The target was ketopantoate hydroxymethyltransferase from Paenibacillus.

Target sequence: MIPTTYLSELASFTNNRIAKVVVNESYAISSFSIKQVTAGTVEMEYVIPYGSVTEVTLIELKSQDDAVISSNAVYVPITSDTIIKQTIGIKGV

Starting nanobody, numbered sequentially along the chain: EVQLVESGGGLVQPGGSLRLSCAASGFTSRFSIMGWFRQAPGQEREFVALIAIDGGDTDYEDSAKGRFTISRDNAKNTVYLQMNSLKPEDTGVYFCAAFIFNSLDNELYDYWGQGTQVTVSS

Backbone model:
């Protein structure tokens, strides 16, 4: 059995590094509705407010010091407050 | 291919020091986390220390805090574990690990070295 403690430690370390979301390299979100670790998966939920951008074309997860943890090209038109759900998984051997 | 090669293990008296090294090759360091895990005979492999290669953030298991220091030399693709004030309970095989982010599927993939023996004994 692969010990879940090392997955938990790694996921926790990764979760703690994520400080903010930056959309389109311009609008930053540092408040998360959900930011948690479940069974080696980092789970996040946050809101892109109506009026912040007209559409989202890039989502970056960043550390406090602006190190890029994750970068995804997307296309999401923002016509209302928009909830984004995002995960980072950990692949074992 | 990803390769991790540990060195620096040995036999040491309680209270002594060792410096472990892990030379990494076969990947970029972008978005990588590296660390050390140890395994005592008959026990599960357990976390010792982690370091973010791209930002320098570190984490330690509770008993290592204040005694062990993880560090990096990105020019050499090498991570070190300085172990001071060693105790018999630190005895085990120390494995270097790398956790490499794959942006295609948003997953961290783990890679392991072969291990280096650390023995703390009178």
């Amino acid at each position: 059995m692969i010990p879940t403690t090392y997955l938990s430690e790694l996921a926790s370390f990764t979760n703690n590094r994520i400080a903010k979301v930056v959309v389109n390299e311009s609008y930053a979100i540092s408040s998360f509705s959900i930011k948690q670790v479940t069974a080696g998966t980092v789970e996040m939920e946050y809101v892109i407010p109506y009026g912040s951008v007209t559409e989202v074309t890039l989502i970056e997860l960043k550390s406090q010091d602006d190190a890029v943890i994750s970068s995804n090209a997307v296309y999401v038109p923002i016509t209302s407050d928009t909830i984004i759900k995002q995960t980072i998984g950990i692949k074992g051997v | 291919e990803v390769q991790l090669v540990e060195s620096g293990g040995g036999l040491v008296q309680p209270g002594g020091s060792l410096r472990l090294s892990c030379a990494a090759s076969g990947f970029t360091s972008r978005f990588s986390i590296m660390g050390w895990f140890r395994q005592a005979p008959g026990q599960e492999r357990e976390f010792v220390a982690l370091i973010a290669i791209d930002g320098g953030d570190t984490d330690y298991e509770d008993s290592a805090k204040g005694r062990f220091t993880i560090s990096r030399d990105n020019a050499k693709n090498t991570v070190y574990l300085q172990m001071n004030s060693l105790k018999p309970e630190d005895t085990g095989v120390y494995f270097c690990a790398a956790f490499i982010f794959n942006s295609l599927d948003n997953e961290l993939y783990d890679y392991w070295g072969q291990g280096t023996q650390v023995t703390v004994s009178s």

Every structure and outcome described here was predicted by a model, and none was measured in the lab.

## Round 1: F31I

The CDR1 mutation F31I left predicted affinity about where it was. The binder's F31 had rested against target V68, whereas the smaller isoleucine found no lasting partner. Over in CDR3, E107 gained a hydrogen bond to the target backbone while D110 lost its backbone bonds. The contact with V68 appeared dispensable, but with nothing gained, the starting design remained the parent sequence.

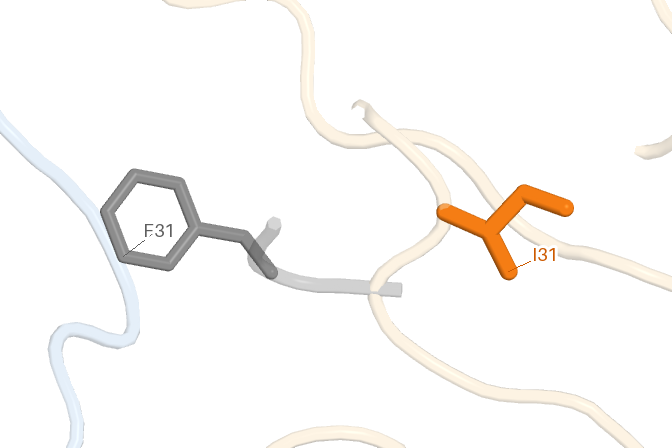
F31I, with the old binder laid onto the new pose, the old side chain gray and the new one orange; target residues, blue in other close-ups, are too distant to be drawn. Here and below, any dashes link polar atoms that lie close in one sampled model; some don't hold up in repeat predictions, and the text doesn't count them.

## Round 2: D57G

D57G, in CDR2, made little difference to predicted affinity. The aspartate had lain against target F13 and formed a salt bridge with target R17, and glycine only grazed them. A new contact between binder L50 and target L10 may have offset the loss, or the salt bridge may have been worth little. The mutation was not kept.

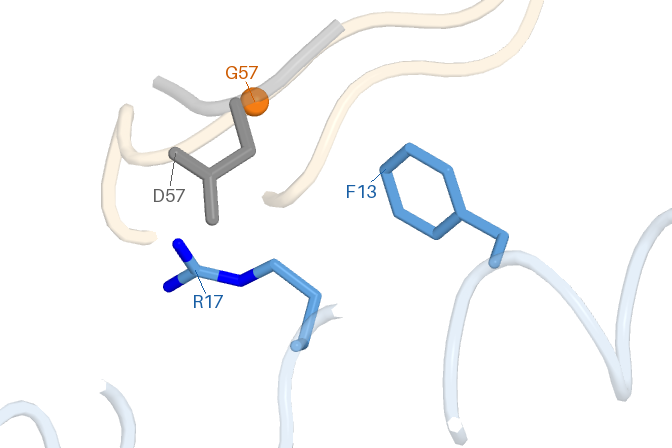
D57G beside target F13 and R17.

## Round 3: D57E/E107T

With D57E/E107T, predicted affinity increased. Glutamate, one carbon longer than aspartate, kept the contact with target F13 and the salt bridge to R17, while also lying along R17 and hydrogen bonding to target S63. In CDR3, T107 still touched target G89 and K91, and it packed against I90 where E107 had bonded to that residue's backbone.

Closer packing at either site could explain the gain, as neither mutation was tried alone. Both entered the parent sequence.

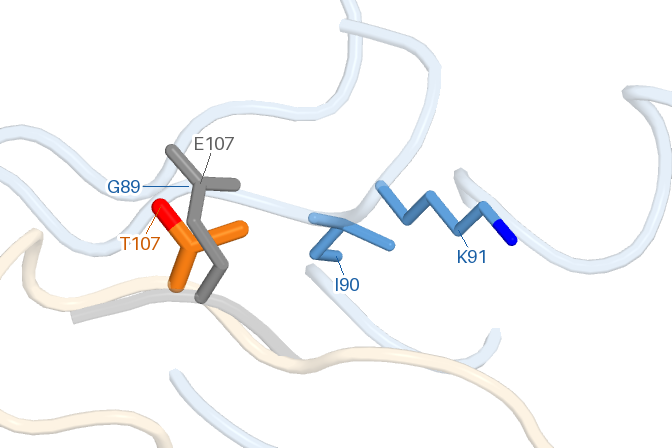
E107T with target G89, I90 and K91.

## Round 4: D110G

D110G gave a predicted binder on a par with the parent sequence, and was set aside. The aspartate had touched target I2 and Y6 and hydrogen bonded to Y6. Glycine instead paired its backbone with those of target K91 and V93. Binder Y111 and L50 also picked up target V93 and L10, respectively, while F31 let go of target V68. It looked like an even trade.

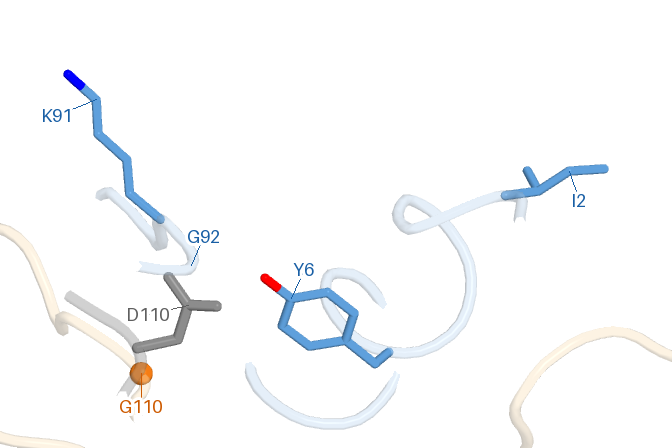
D110G among target I2, Y6, K91 and G92.

## Round 5: D54Q

After D54Q in CDR2, predicted affinity held steady. The backbone hydrogen bond to target R17 survived, although position 54 lost its contact with target A67 and binder F31 lost its own with target V68. A bond made through the main chain can outlast a change of side chain, which may explain the tolerance. The parent sequence kept D54.

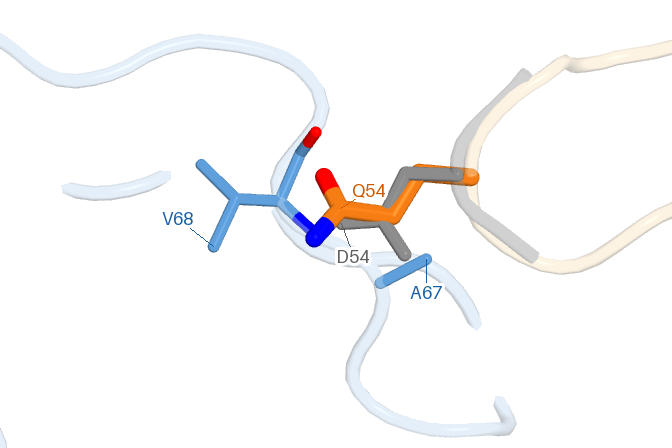
D54Q near target A67 and V68.

## Round 6: T58R/N106R

T58R/N106R produced a poorer predicted binder and was dropped. Position 58 only brushed target F13, before and after. At 106, arginine preserved the backbone pairing with target G89 but lost the asparagine's hydrogen bond to target N72. That was the visible change, yet the cost could equally have come from accommodating a long, positively charged side chain at either site.

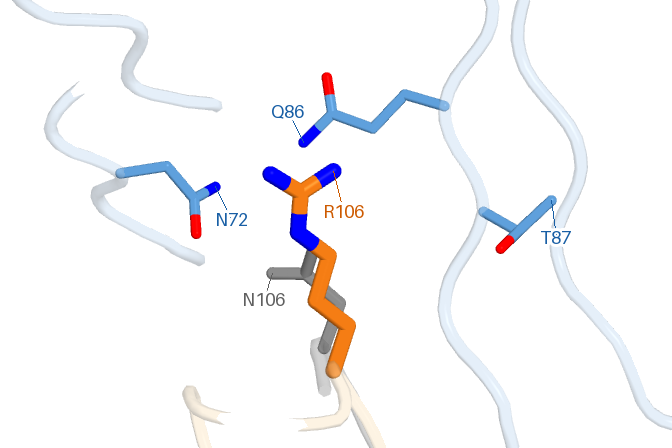
N106R with target N72, Q86 and T87.

## Round 7: R30Y/S103R

R30Y/S103R decreased predicted affinity, so the parent sequence stood. Both positions stayed on the fringe of the interface, 30 near target V68 and 103 near target S71 and N72. The only contact lost was between binder D54 and target A67. That contact had vanished harmlessly in round 5, so the contacts did not explain this result.

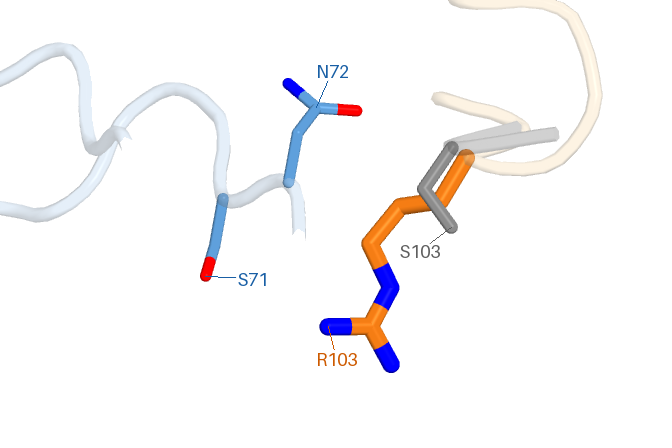
S103R next to target S71 and N72.

## Round 8: I51E/F99I

With I51E/F99I, predicted affinity decreased sharply, and the nanobody could no longer be placed reliably on the target. In the parent sequence, F99 had packed against Y6 and L10 of the target helix, while I51 hardly reached target F13.

Shrinking F99 may have left a gap in a hydrophobic patch. Alternatively, since the isoleucine at 51 usually points into a nanobody's core, a charge there may have unsettled CDR2. The causes could not be separated, and both mutations were discarded.

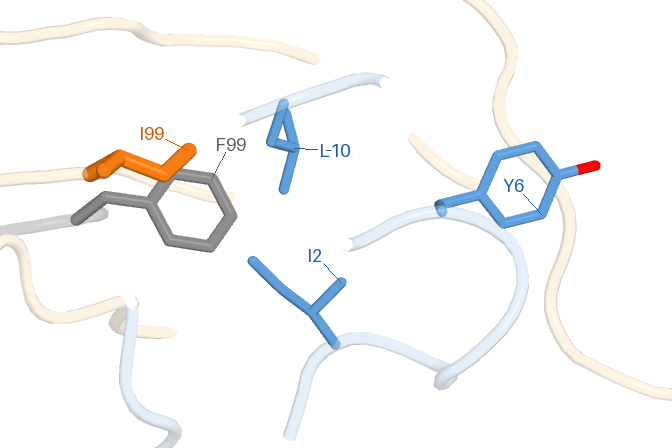
F99I with target I2, Y6 and L10.

## Round 9: F101Y

F101Y, in CDR3, made a better predicted binder. The ring stayed against target S70 and I88, and the residue gained a hydrogen bond to target N72. Tyrosine is phenylalanine with a hydroxyl added, so it probably suited this partly polar strand surface by supplying a polar group without sacrificing any packing. Y101 joined the parent sequence.

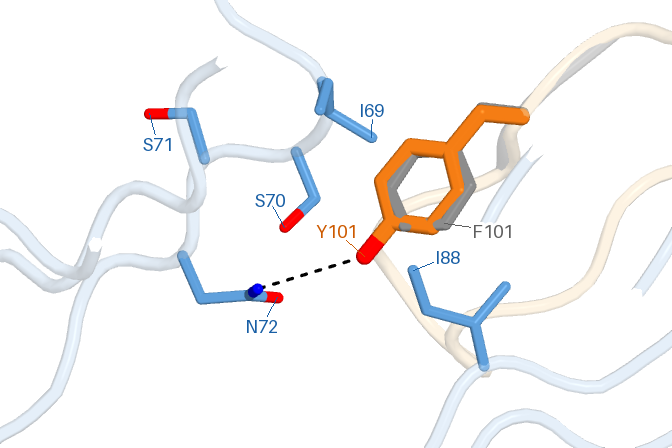
F101Y against target I69, S70, S71, N72 and I88.

## Round 10: A52V

A52V caused a large decrease in predicted affinity and was rejected. Valine touched the same target residues as alanine, F13 and R17, but over in CDR3, L108 lost contact with target L10. A plausible reading is that alanine already filled the available space, and that a branched side chain nudged the binder out of its fit against the helix.

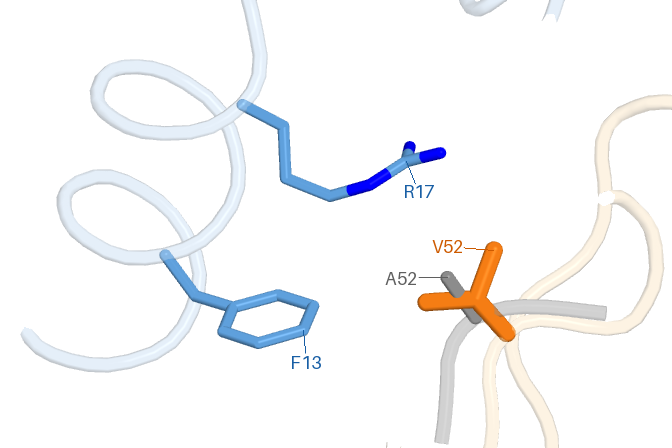
A52V facing target F13 and R17.

## Round 11: T58L/D59S

The CDR2 pair T58L/D59S yielded a poorer predicted binder and was not carried forward. L58 skimmed target F13 as threonine had, and S59 packed against it as aspartate had, so the contacts offered no explanation. Replacing T58 had also accompanied a decrease in round 6, though again alongside another mutation.

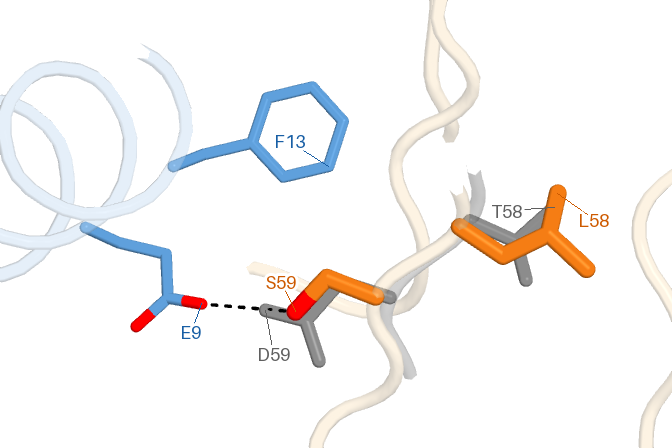
T58L and D59S with target E9 and F13.

## Round 12: F31D/S103T/N106M/Y109R

F31D/S103T/N106M/Y109R left predicted affinity essentially unchanged. D31 gave up the phenylalanine's packing against target V68 and S71, and T103 stayed peripheral. M106 kept the backbone bond to target G89 but lost the hydrogen bond to N72. R109 still lay against target K91, now bringing like charges together, and binder T107 slipped off target I90.

These positions seemed fairly forgiving, although opposing effects might have cancelled. The parent sequence stayed as it was.

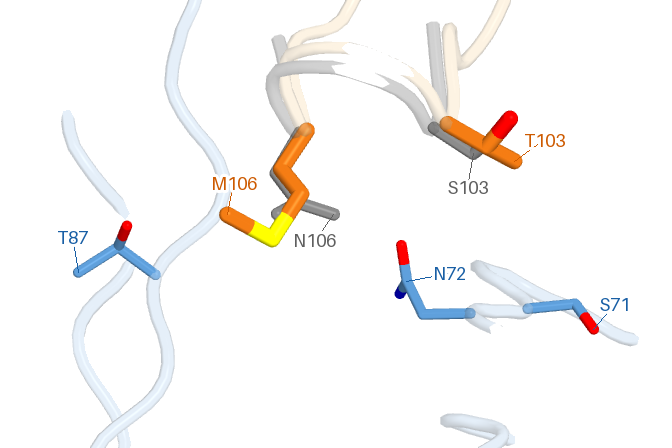
N106M and S103T near target S71, N72 and T87.

## Round 13: F99W/L108G

F99W/L108G made a far poorer predicted binder. The larger ring at 99 kept target L10 and reached T14 and I90, but left Y6. G108 retained the backbone bonds to target G89 and K91, with no side chain to cover L10. Binder L50 gained contact with L10, while T107 lost target G89 and I90 and F31 lost target S71.

Backbone pairing was apparently not enough once the hydrophobic packing beside it was rearranged. Neither mutation was kept.

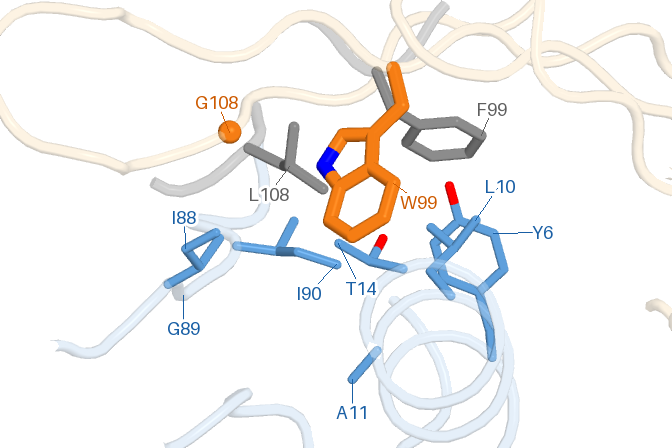
F99W and L108G amid target residues including Y6, L10, T14, G89 and I90.

## Round 14: Y101K

Y101K decreased predicted affinity steeply, and the tyrosine stayed. Lysine lost both the packing against target S70 and I88 and the hydrogen bond to N72, making only glancing contact with that strand. New contacts from binder N106 to target S70, and from D110 to target G92 and V93, did not compensate. Together with round 9, this suggested that the site favored a broad aromatic ring over a flexible, charged chain.

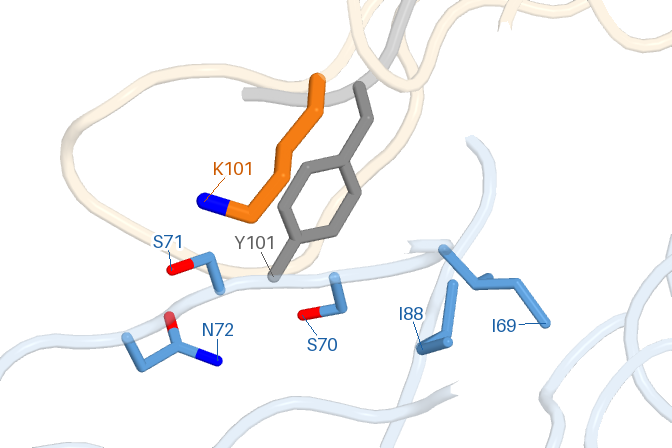
Y101K with target I69, S70, S71, N72 and I88.

## Round 15: R30S

The CDR1 mutation R30S gave a poorer predicted binder and was dropped. In the current parent sequence, R30 leaned on target V68, whereas serine made no consistent contact. Binder Y101 also lost its hydrogen bond to target N72, so the arginine may have helped position the neighboring CDR3 loop as well as touching the target itself.

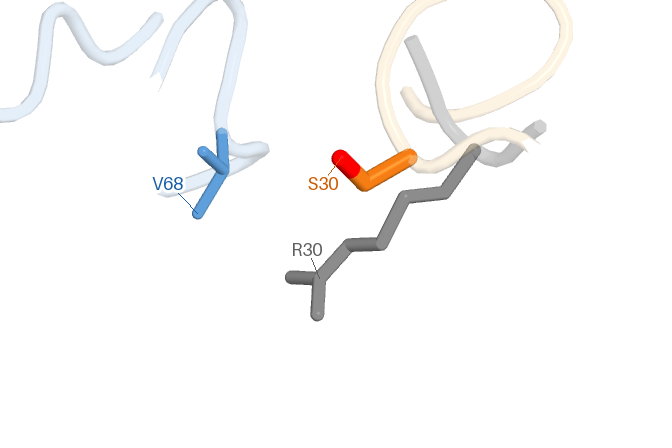
R30S beside target V68.

## Round 16: E57Y/L108Q

E57Y/L108Q brought a large decrease in predicted affinity, with no trustworthy model of the complex. E57 had packed against target F13 and R17 and paired with the arginine's charge, which tyrosine cannot match. L108 had covered target L10, an unwelcoming neighbor for a polar glutamine.

Because losing the salt bridge was tolerated in round 2, L108Q was the likelier cause, though a bulky ring at 57 could also have hurt. The parent sequence was retained.

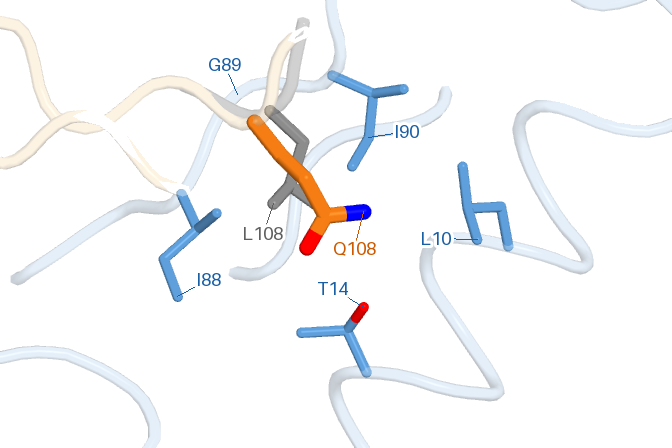
L108Q with target L10, T14, I88, G89 and I90.

## Round 17: S103M

With S103M, predicted affinity decreased. Methionine packed against target S71, which serine had scarcely reached, but binder F31 lost its own contact there, and Y101 lost both its bond to target N72 and its packing against I88. The longer side chain seemed to win its contact by disturbing a more valuable neighbor. S103 stayed.

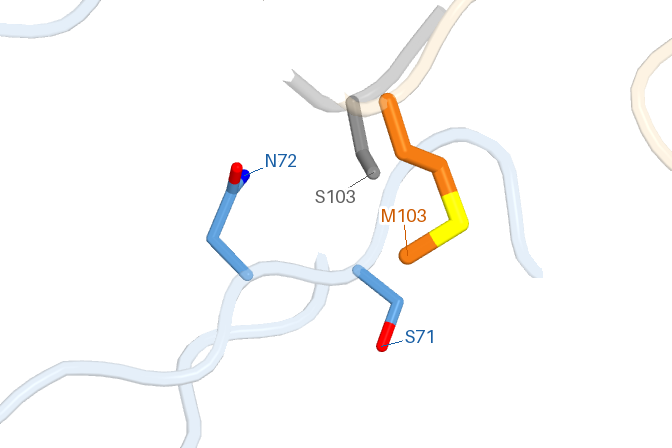
S103M alongside target S71 and N72.

## Round 18: S32N/D54R/N106G/D110G

S32N/D54R/N106G/D110G increased predicted affinity and became the parent sequence. N32 hydrogen bonded to the backbone of target I69, where serine had had no stable partner. R54 kept the backbone bond to target R17 but released A67 and V68. G106 lost the bond to target N72 while staying paired with G89. G110 exchanged a contact with target I2 and a salt bridge to K91 for backbone bonds to K91 and V93.

Nearby, binder L108 shifted from target L10 to I88, L50 picked up L10, Y101 settled against target N72, and F31 left target V68 and S71. The new bond from N32 and the fuller backbone pairing may both have helped. No single mutation could take the credit, and D110G alone had been neutral in an earlier parent sequence.

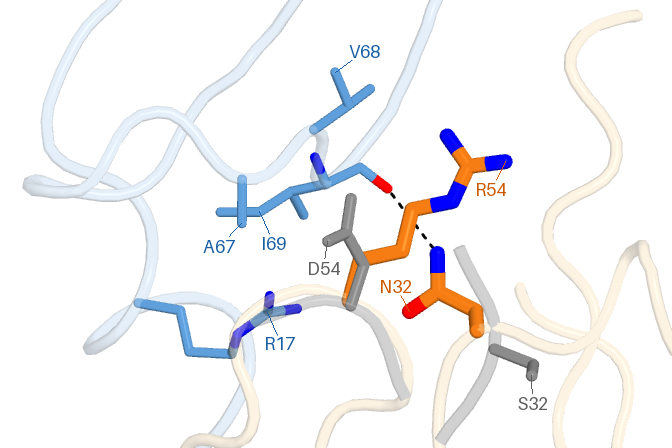
D54R and S32N with target R17, A67, V68 and I69.

## What the predictions favor

The best design came from round 18 and carried S32N/D54R/D57E/F101Y/N106G/E107T/D110G. It was a far better predicted binder than the starting nanobody, with a confidently modelled interface.

Final sequence: EVQLVESGGGLVQPGGSLRLSCAASGFTSRFNIMGWFRQAPGQEREFVALIAIRGGETDYEDSAKGRFTISRDNAKNTVYLQMNSLKPEDTGVYFCAAFIYNSLDGTLYGYWGQGTQVTVSS

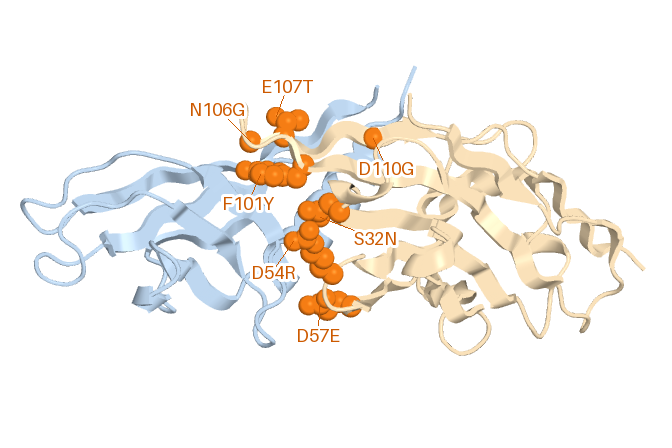
The final complex, with the target pale blue, the binder pale orange and the side chains that differ from the start shown as orange spheres.

Against the target helix, the predictions favor a close-fitting hydrophobic surface. Binder F37, F99 and W112 covered target Y6, while I33 and L50 covered L10 and F13, with F99 also on L10. Beside target F13 and R17, the preference was for a small alanine at binder position 52. Glutamate at 57 offered both packing and a salt bridge, although that position tolerated the loss of its charge.

Along the target strands, the predictions favor an aromatic ring at binder position 101, ideally a tyrosine that can bond to target N72. They also favor a CDR3 backbone that pairs with target G89, K91 and V93 through positions 106, 108 and 110. The best design did this with glycines at 106 and 110 flanking a threonine and a hydrophobic leucine, and added a polar link from N32 to the backbone of target I69.

The clearest things to avoid in the binder were extra bulk at 52 and lysine in place of the ring at 101, followed by a long side chain at 103 and serine in place of R30. F99 and L108 also look worth preserving: every variant that altered them was a far poorer predicted binder, though neither was ever changed alone.